# Mutating a helical minibinder against a Bacteroidota phage protein

The binder covered a patch of β-strands and adjoining loops on its target, a phage protein from Bacteroidota (the sequence used may be a single domain of it). The strands presented mostly aromatic and aliphatic side chains, while the loops around them were rich in acidic ones.

Target sequence: MKTNTFENIFDAYQLVSGAKIKSKNHDEIYELGAYDGNKRGYTLYAFEDGIRFDDFSVIISEYELMNNYQIEKAKVTQKLAA

Starting binder, 85 residues: SEEERRREKERLVEEFIERLAREVEGNPELREKLRRYVRFLQKASPNALEKHLEKLVEEVVEAGGSPELFELAAEVVEEVRELEQ

Predicted complex (target, then binder):
Amino acid sequence: MKTNTFENIFDAYQLVSGAKIKSKNHDEIYELGAYDGNKRGYTLYAFEDGIRFDDFSVIISEYELMNNYQIEKAKVTQKLAA
Amino acid sequence: SEEERRREKERLVEEFIERLAREVEGNPELREKLRRYVRFLQKASPNALEKHLEKLVEEVVEAGGSPELFELAAEVVEEVRELEQ
Repeated sequence: MKTNTFENIFDAYQLVSGAKIKSKNHDEIYELGAYDGNKRGYTLYAFEDGIRFDDFSVIISEYELMNNYQIEKAKVTQKLAA
Repeated sequence: SEEERRREKERLVEEFIERLAREVEGNPELREKLRRYVRFLQKASPNALEKHLEKLVEEVVEAGGSPELFELAAEVVEEVRELEQ
């Protein structure tokens, strides 16, 4: 069964490093990296088949992320705390 | 149809990547990188494709490829944008 685990990005607090990022209208998936102050955007590493491509990334602004991308929903950590 | 547009986009991207690979026949690491990422590029939005191709062309030109490849990349992106309109 396929489920949608991605949500729209409303808040910079959602932009947690290591989270998966999905394009709204295309099938590309990324892993979110660090903010690049010089280029004024987040590093997005191409991600495919469970592998992050460390040498294949782009810089995407926060504005573009919020408008054109979705982010993986945060995990509930209650199970780990027990 | 959407399927025909998708196939045409895939052909445009693949053909351009093969063109880049020919520019760097003496650089097997870069050639492998180019071929490794074709499938991802074929799925990318036009904006993401543009950013990715620009970076790949920079690497190819630094390895001795023709600077005109920047203009060719821009043309490919424009064709992809038109297919998706």

All structures and binding effects described here were computed, and none was tested by experiment.

On the target, Y30, A46, F56, S57, V58 and I60 lay in the strands, with H26, D27, E28, E48, F53 and D55 in the loops. The binder met this surface mainly through helix 2, helix 3 and the short loop joining them. Each variant was made from the incumbent, meaning the best design up to that point, and was compared with it.

## Helices 2 and 3 against the strands and their rim

The mutation K51->E had a negative predicted effect. In the starting design, this helix 3 lysine lay against target V58 and I60, whereas glutamate reached only V58. Nearby, binder K55 lost a hydrogen bond to target S57, although some new contacts appeared along helix 2 and the loop. The reversal of charge may have mattered more than the lost packing, since it brought a carboxylate into the neighborhood of target E64.

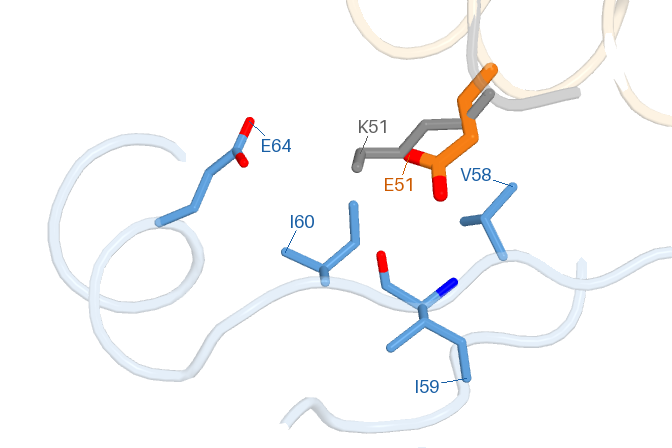
The K51->E site, with the old side chain in gray, the new one in orange, and target V58, I59, I60 and E64 in blue. Only one of the repeated predictions is pictured each time, with dashes for its possible hydrogen bonds; only those that persist from model to model count as bonds in the text.

A48->F was strongly disfavored by the calculation. The alanine, also in helix 3, only grazed target E28, Y30 and Y69, and with phenylalanine there the binder could not be placed reliably on the target. Light contact can look like an invitation to add bulk, but here it probably meant that there was room for little more than a methyl group.

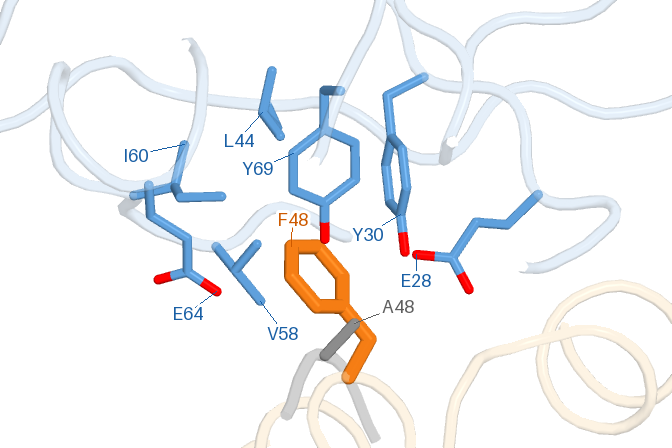
A48->F amid target residues including E28, Y30, V58 and Y69.

The double mutant Y37->M/N47->R scored below the incumbent. Y37 in helix 2 had rested on target F53, D55 and F56 and formed a hydrogen bond to D55. Methionine kept the aromatic neighbors but, lacking a hydroxyl, gave up D55. In helix 3, N47 had brushed target E64, while the arginine found no lasting partner. This variant alone could not show how the loss was shared between the mutations.

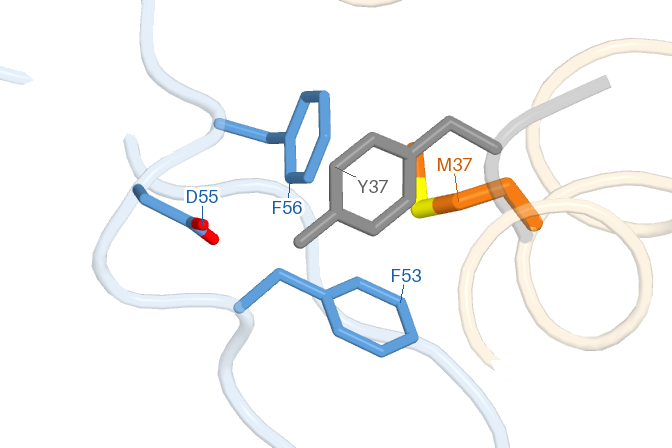
Y37->M beside target F53, D55 and F56.

Taken alone, N47->R also gave a poorer predicted binder. This time the arginine formed a salt bridge with target E64 in place of the faint asparagine contact, so the contacts did not explain the result. In general, an exposed ion pair may fail to repay the cost of shedding water and immobilizing a long side chain.

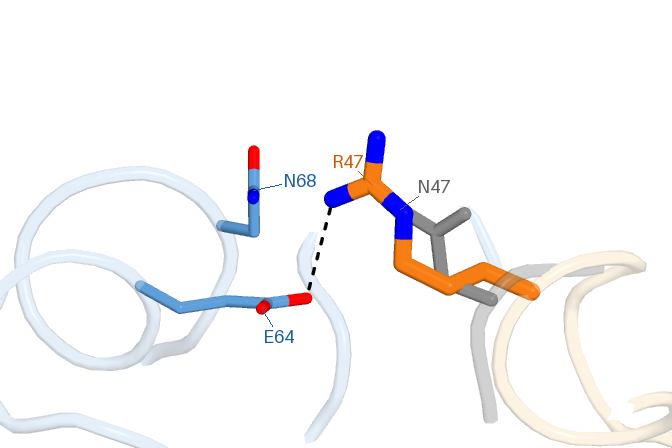
N47->R with target E64 and N68.

For F40->S, the predicted effect was large and negative. From helix 2, the phenylalanine ring had bridged target E28, Y30, A46 and F56, and the serine variant had no dependable binding mode. A small polar group presumably could not replace the broad nonpolar surface that fitted among those residues.

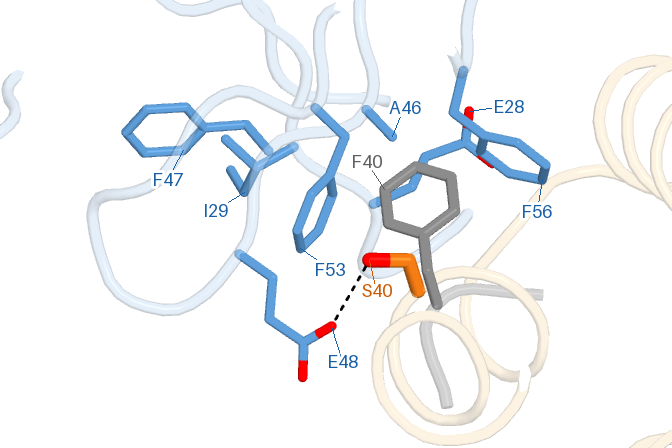
F40->S and the surrounding target residues, among them E28, A46, F53 and F56.

## The connecting loop and the positions around it

S45->A/K51->G scored far below the incumbent. Binder S45, in the loop, had sat against target H26 and made a backbone hydrogen bond to target E28, while binder K51 covered target V58 and I60. No convincing complex emerged for the variant. Alanine removed a hydroxyl from the turn, and glycine removed a side chain and may have loosened helix 3, so either could have been responsible.

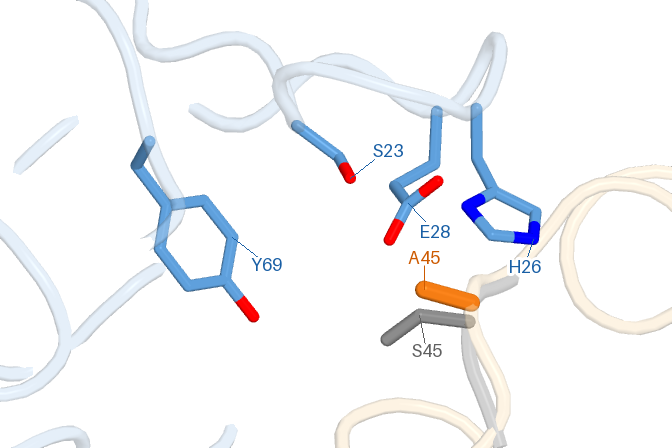
S45->A near target S23, H26, E28 and Y69.

The calculation heavily disfavored F40->M/E84->R. The variant exchanged the ring at binder position 40 for a flexible chain and reversed the charge of E84, the helix 4 residue that had hydrogen-bonded to target H26. Its placement on the target was uncertain. That fitted a need for the ring, as the serine variant had suggested, but the second mutation prevented a separate verdict on methionine.

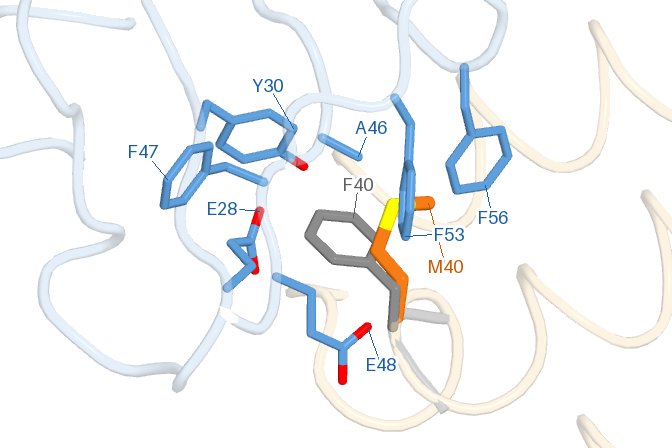
F40->M, with the variant laid onto the earlier design's pose, among target residues including E28, Y30, A46 and F56.

With R36->E, the design became a poorer predicted binder. This helix 2 arginine had no persistent contact with the target, and glutamate only skimmed target F53. Changes elsewhere were mixed: binder K33 gained a salt bridge to target D55 and binder H52 settled against target Y30, while binder Y37 lost its packing against D55. They offered no clear explanation, though added negative charge facing an acidic surface could have been costly even at a distance.

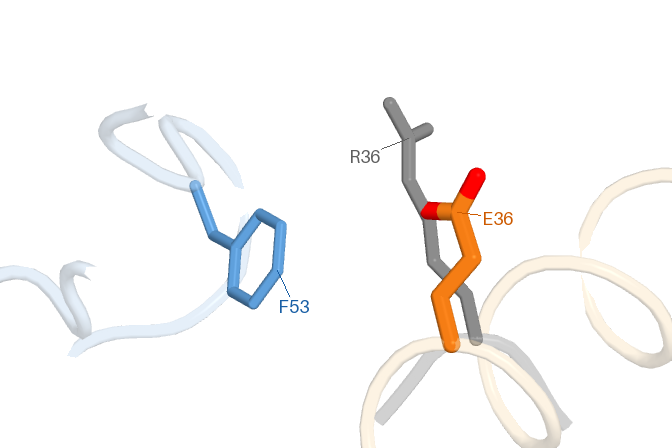
R36->E next to target F53.

S45->R/A48->K had a strongly negative predicted effect. The binder's serine had lain against target H26 and E28, and its alanine close to target E28, Y30 and Y69. With long cationic side chains at both positions, the model gave no trustworthy arrangement. Crowding was a plausible cause, since a complementary charge helps little if its side chain cannot fit.

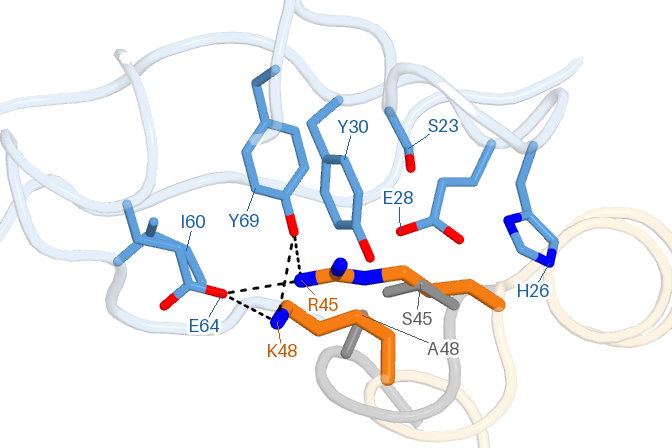
S45->R/A48->K with target residues including H26, E28, Y30 and Y69.

A44->Q likewise scored far below the incumbent, which was still the starting design. The loop alanine had made only glancing contact with target H26 and E28, yet glutamine left the binding mode unresolved. As at binder position 48, a small residue seemed to allow a close approach that a larger one obstructed.

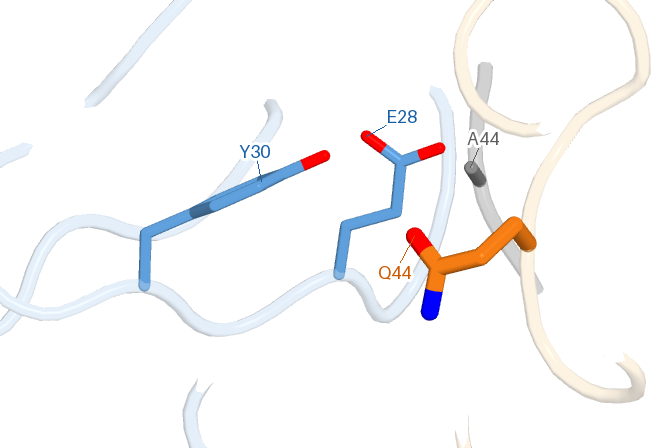
A44->Q alongside target E28 and Y30.

## Around target D55, F56 and V58

H52->L/K55->L was favored by the calculation and became the incumbent. In helix 3, H52 had hydrogen-bonded to target Y30 and lain over target F56 and V58, and leucine kept the packing without the bond. Binder K55 had hydrogen-bonded to target S57, including its backbone, whereas L55 made only light contact with F56 and S57. Binder K33 also gained a salt bridge to target D55.

Leucine suits a helix and is cheaper to bury than a polar side chain, which may have outweighed the lost hydrogen bonds over this nonpolar patch. Neither mutation was tested alone, so the gain belonged to the pair.

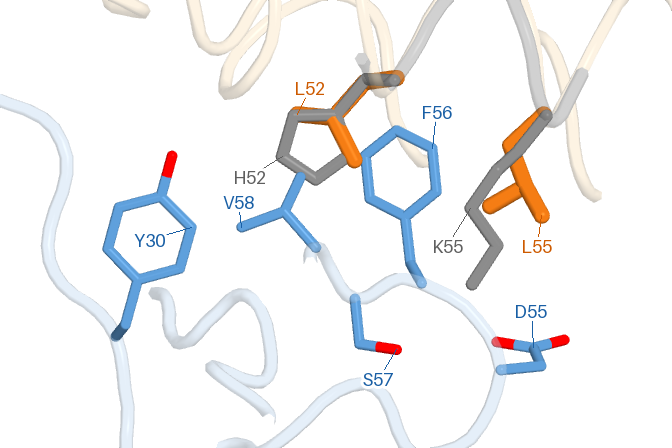
H52->L/K55->L facing target Y30, D55, F56, S57 and V58.

Adding E59->K had a positive predicted effect, and it was carried forward with both leucines. The glutamate, further along helix 3, had no stable partner on the target, and the lysine only just reached target D55. Meanwhile, binder K33 lost its hydrogen bond to the D55 backbone, and binder R39 lost its packing and salt bridge with target E48. Direct contacts thus did not account for the gain, and a better charge match with the acidic surface was the likelier cause.

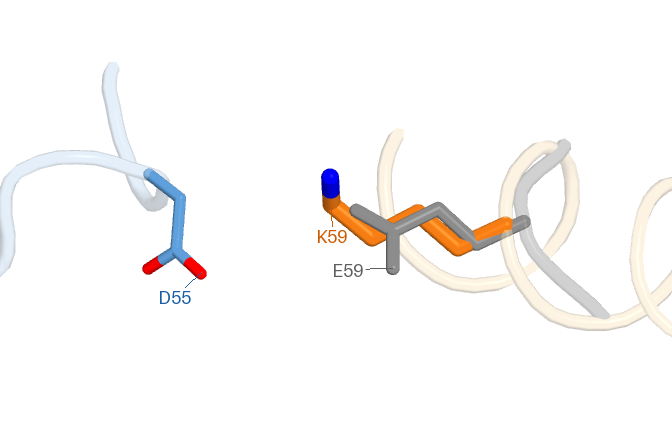
E59->K shown with target D55.

On this background, Y37->R/A48->L produced a much poorer predicted binder. Arginine stayed against target F53 and F56 and replaced the tyrosine's hydrogen bond to D55 with a salt bridge. Leucine pressed on target Y30 and Y69, which alanine had scarcely touched. However, binder F40 lost target F56 and met E48 instead, and binder S45 lost a hydrogen bond to target E28, even as binder R39 regained its salt bridge. Bulk at position 48 may have shifted the binder, consistent with the earlier variants there, although the arginine could not be cleared.

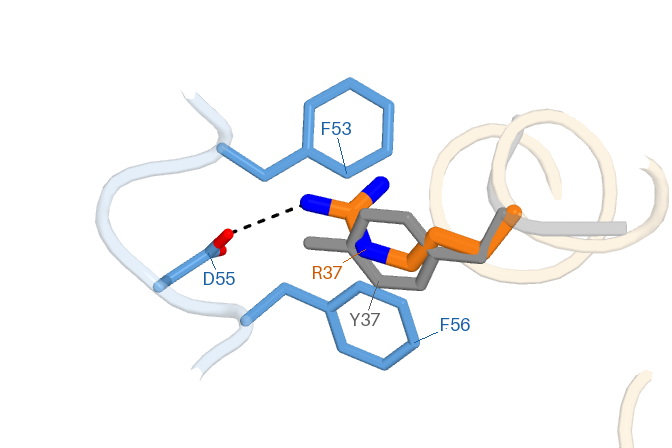
Y37->R against target F53, D55 and F56.

A44->R/L55->Q was disfavored by a wide margin. In the incumbent, A44 sat just within reach of target H26 and E28, and L55 now rested on target F56. The variant could not be docked with any certainty. Enlarging position 44 had already proved costly by itself, and a polar glutamine beside the target's ring may have added to the damage.

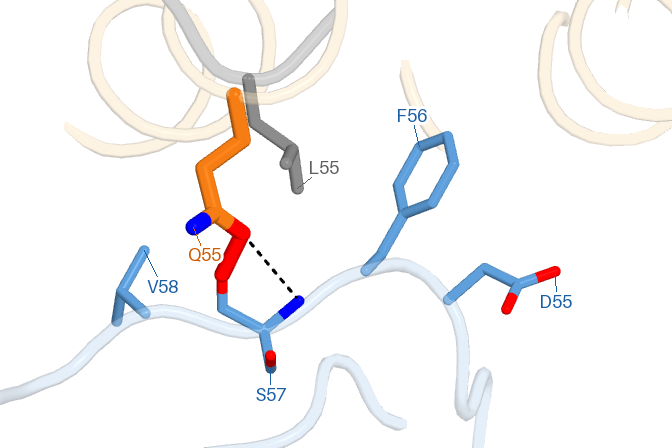
L55->Q with target D55, F56, S57 and V58.

The single mutation L41->G scored far below the incumbent. This helix 2 leucine had leaned on target F56, and glycine offered nothing in its place. The disturbance spread, as binder K51 moved from target V58 and I60 to F56, and binder S45 lost a hydrogen bond to target E28. Glycine probably both left a cavity and made the helix less rigid.

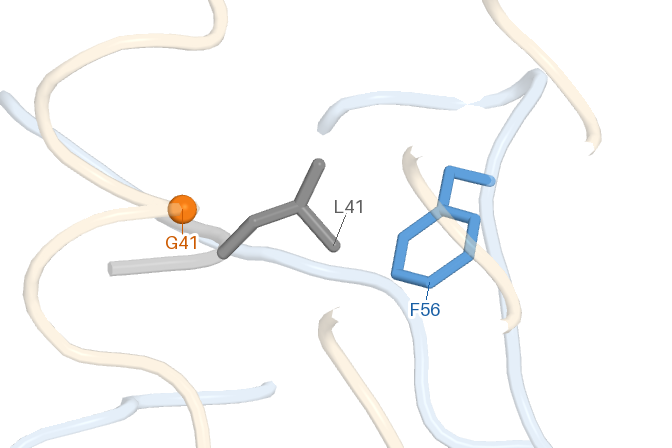
L41->G opposite target F56.

K51->I was about neutral in the calculation, and the incumbent kept its lysine. Isoleucine held on to target V58 but not I60, while binder R39 gained packing against target E48. Glutamate at position 51 had also lost I60, on the starting background, and had been disfavored. The comparison suggested that its charge, more than the missing contact, had been the liability.

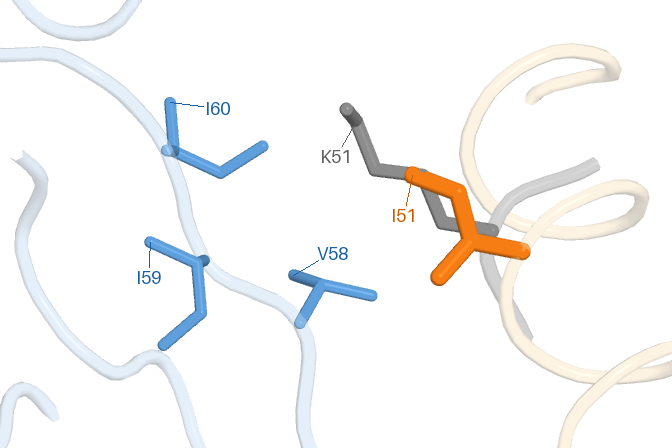
K51->I beside target V58, I59 and I60.

## Helix 2 and the acidic loops

Y37->K gave a better predicted binder and was carried forward. Lysine replaced the hydrogen bond to target D55 with a salt bridge and remained against target F56, though it no longer touched F53. Binder K33 lost its own salt bridge to D55, binder R36 lost contact with F53, and binder R39 gained packing against target E48.

Lysine apparently suited this boundary, offering a hydrocarbon stem to the aromatic ring and a charged tip to the carboxylate. Arginine had formed a similar salt bridge, but only alongside A48->L, which may have masked any benefit.

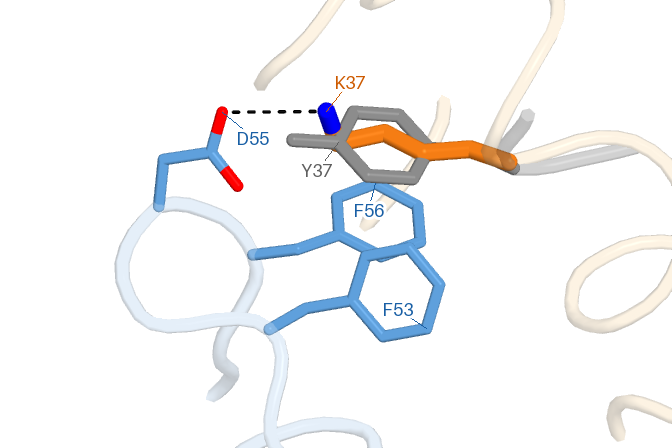
Y37->K near target F53, D55 and F56.

The predicted effect of K43->L/K51->L was sharply negative. At the end of helix 2, K43 had lain along target D27 and paired with target E48, while binder K51 covered target V58 and I60. With both replaced, no well-defined complex was obtained. Because position 51 had tolerated isoleucine, the loss of K43 was the stronger suspect, but no variant isolated it.

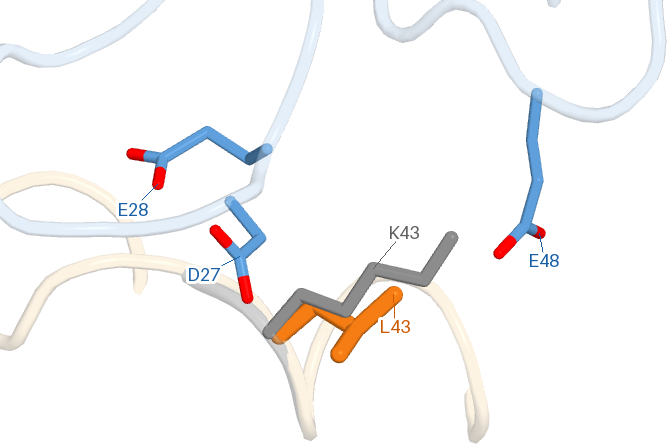
K43->L, with the variant superimposed on the earlier design's pose, beside target D27, E28 and E48.

## The interface as a whole

The best design overall carried Y37->K/H52->L/K55->L/E59->K. It scored far above the starting design, and its interface was modeled with confidence.

Final binder sequence: SEEERRREKERLVEEFIERLAREVEGNPELREKLRRKVRFLQKASPNALEKLLELLVEKVVEAGGSPELFELAAEVVEEVRELEQ

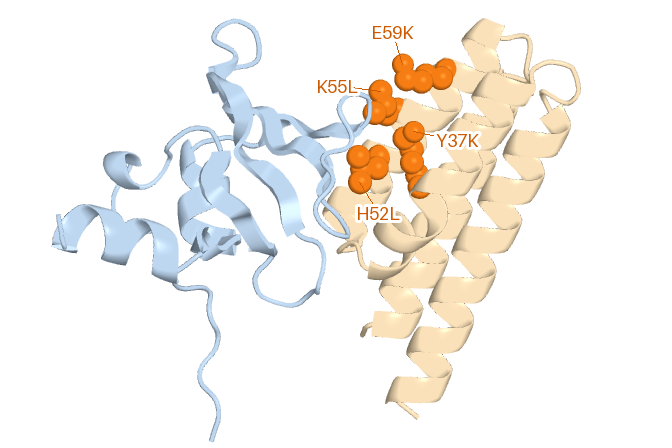
The whole final complex, with the target in pale blue, the binder in pale orange, and the side chains that differ from the start as orange spheres.

The predictions favored a nonpolar center built around target F56, which was covered by binder F40, L41, L52, L55 and L56. Phenylalanine at 40 and leucine at 41 had the most direct support, since shrinking either was very costly, and leucines at 52 and 55 were favored as a pair over the original polar residues. At the edge of this patch, binder position 51 accepted lysine or isoleucine against target V58.

Around that center, the calculation preferred positive charge facing the acidic loops, with binder K37 and K59 toward target D55. In the final model, binder R39 also paired with target E48 and D49, and binder K43 with E48. Binder S45, P46 and E84 met target H26, and S45 hydrogen-bonded to target E28. None of these five binder residues was mutated alone, so their individual worth remained uncertain.

The predictions argued against glutamate at binder positions 36 and 51, against arginine at 47 despite its salt bridge, and strongly against replacing the alanines at 44 and 48 with bulkier residues. They favored a binder with large nonpolar side chains over the target's strands, lysines beside its acidic loops, and small residues at and just after the turn between helices 2 and 3.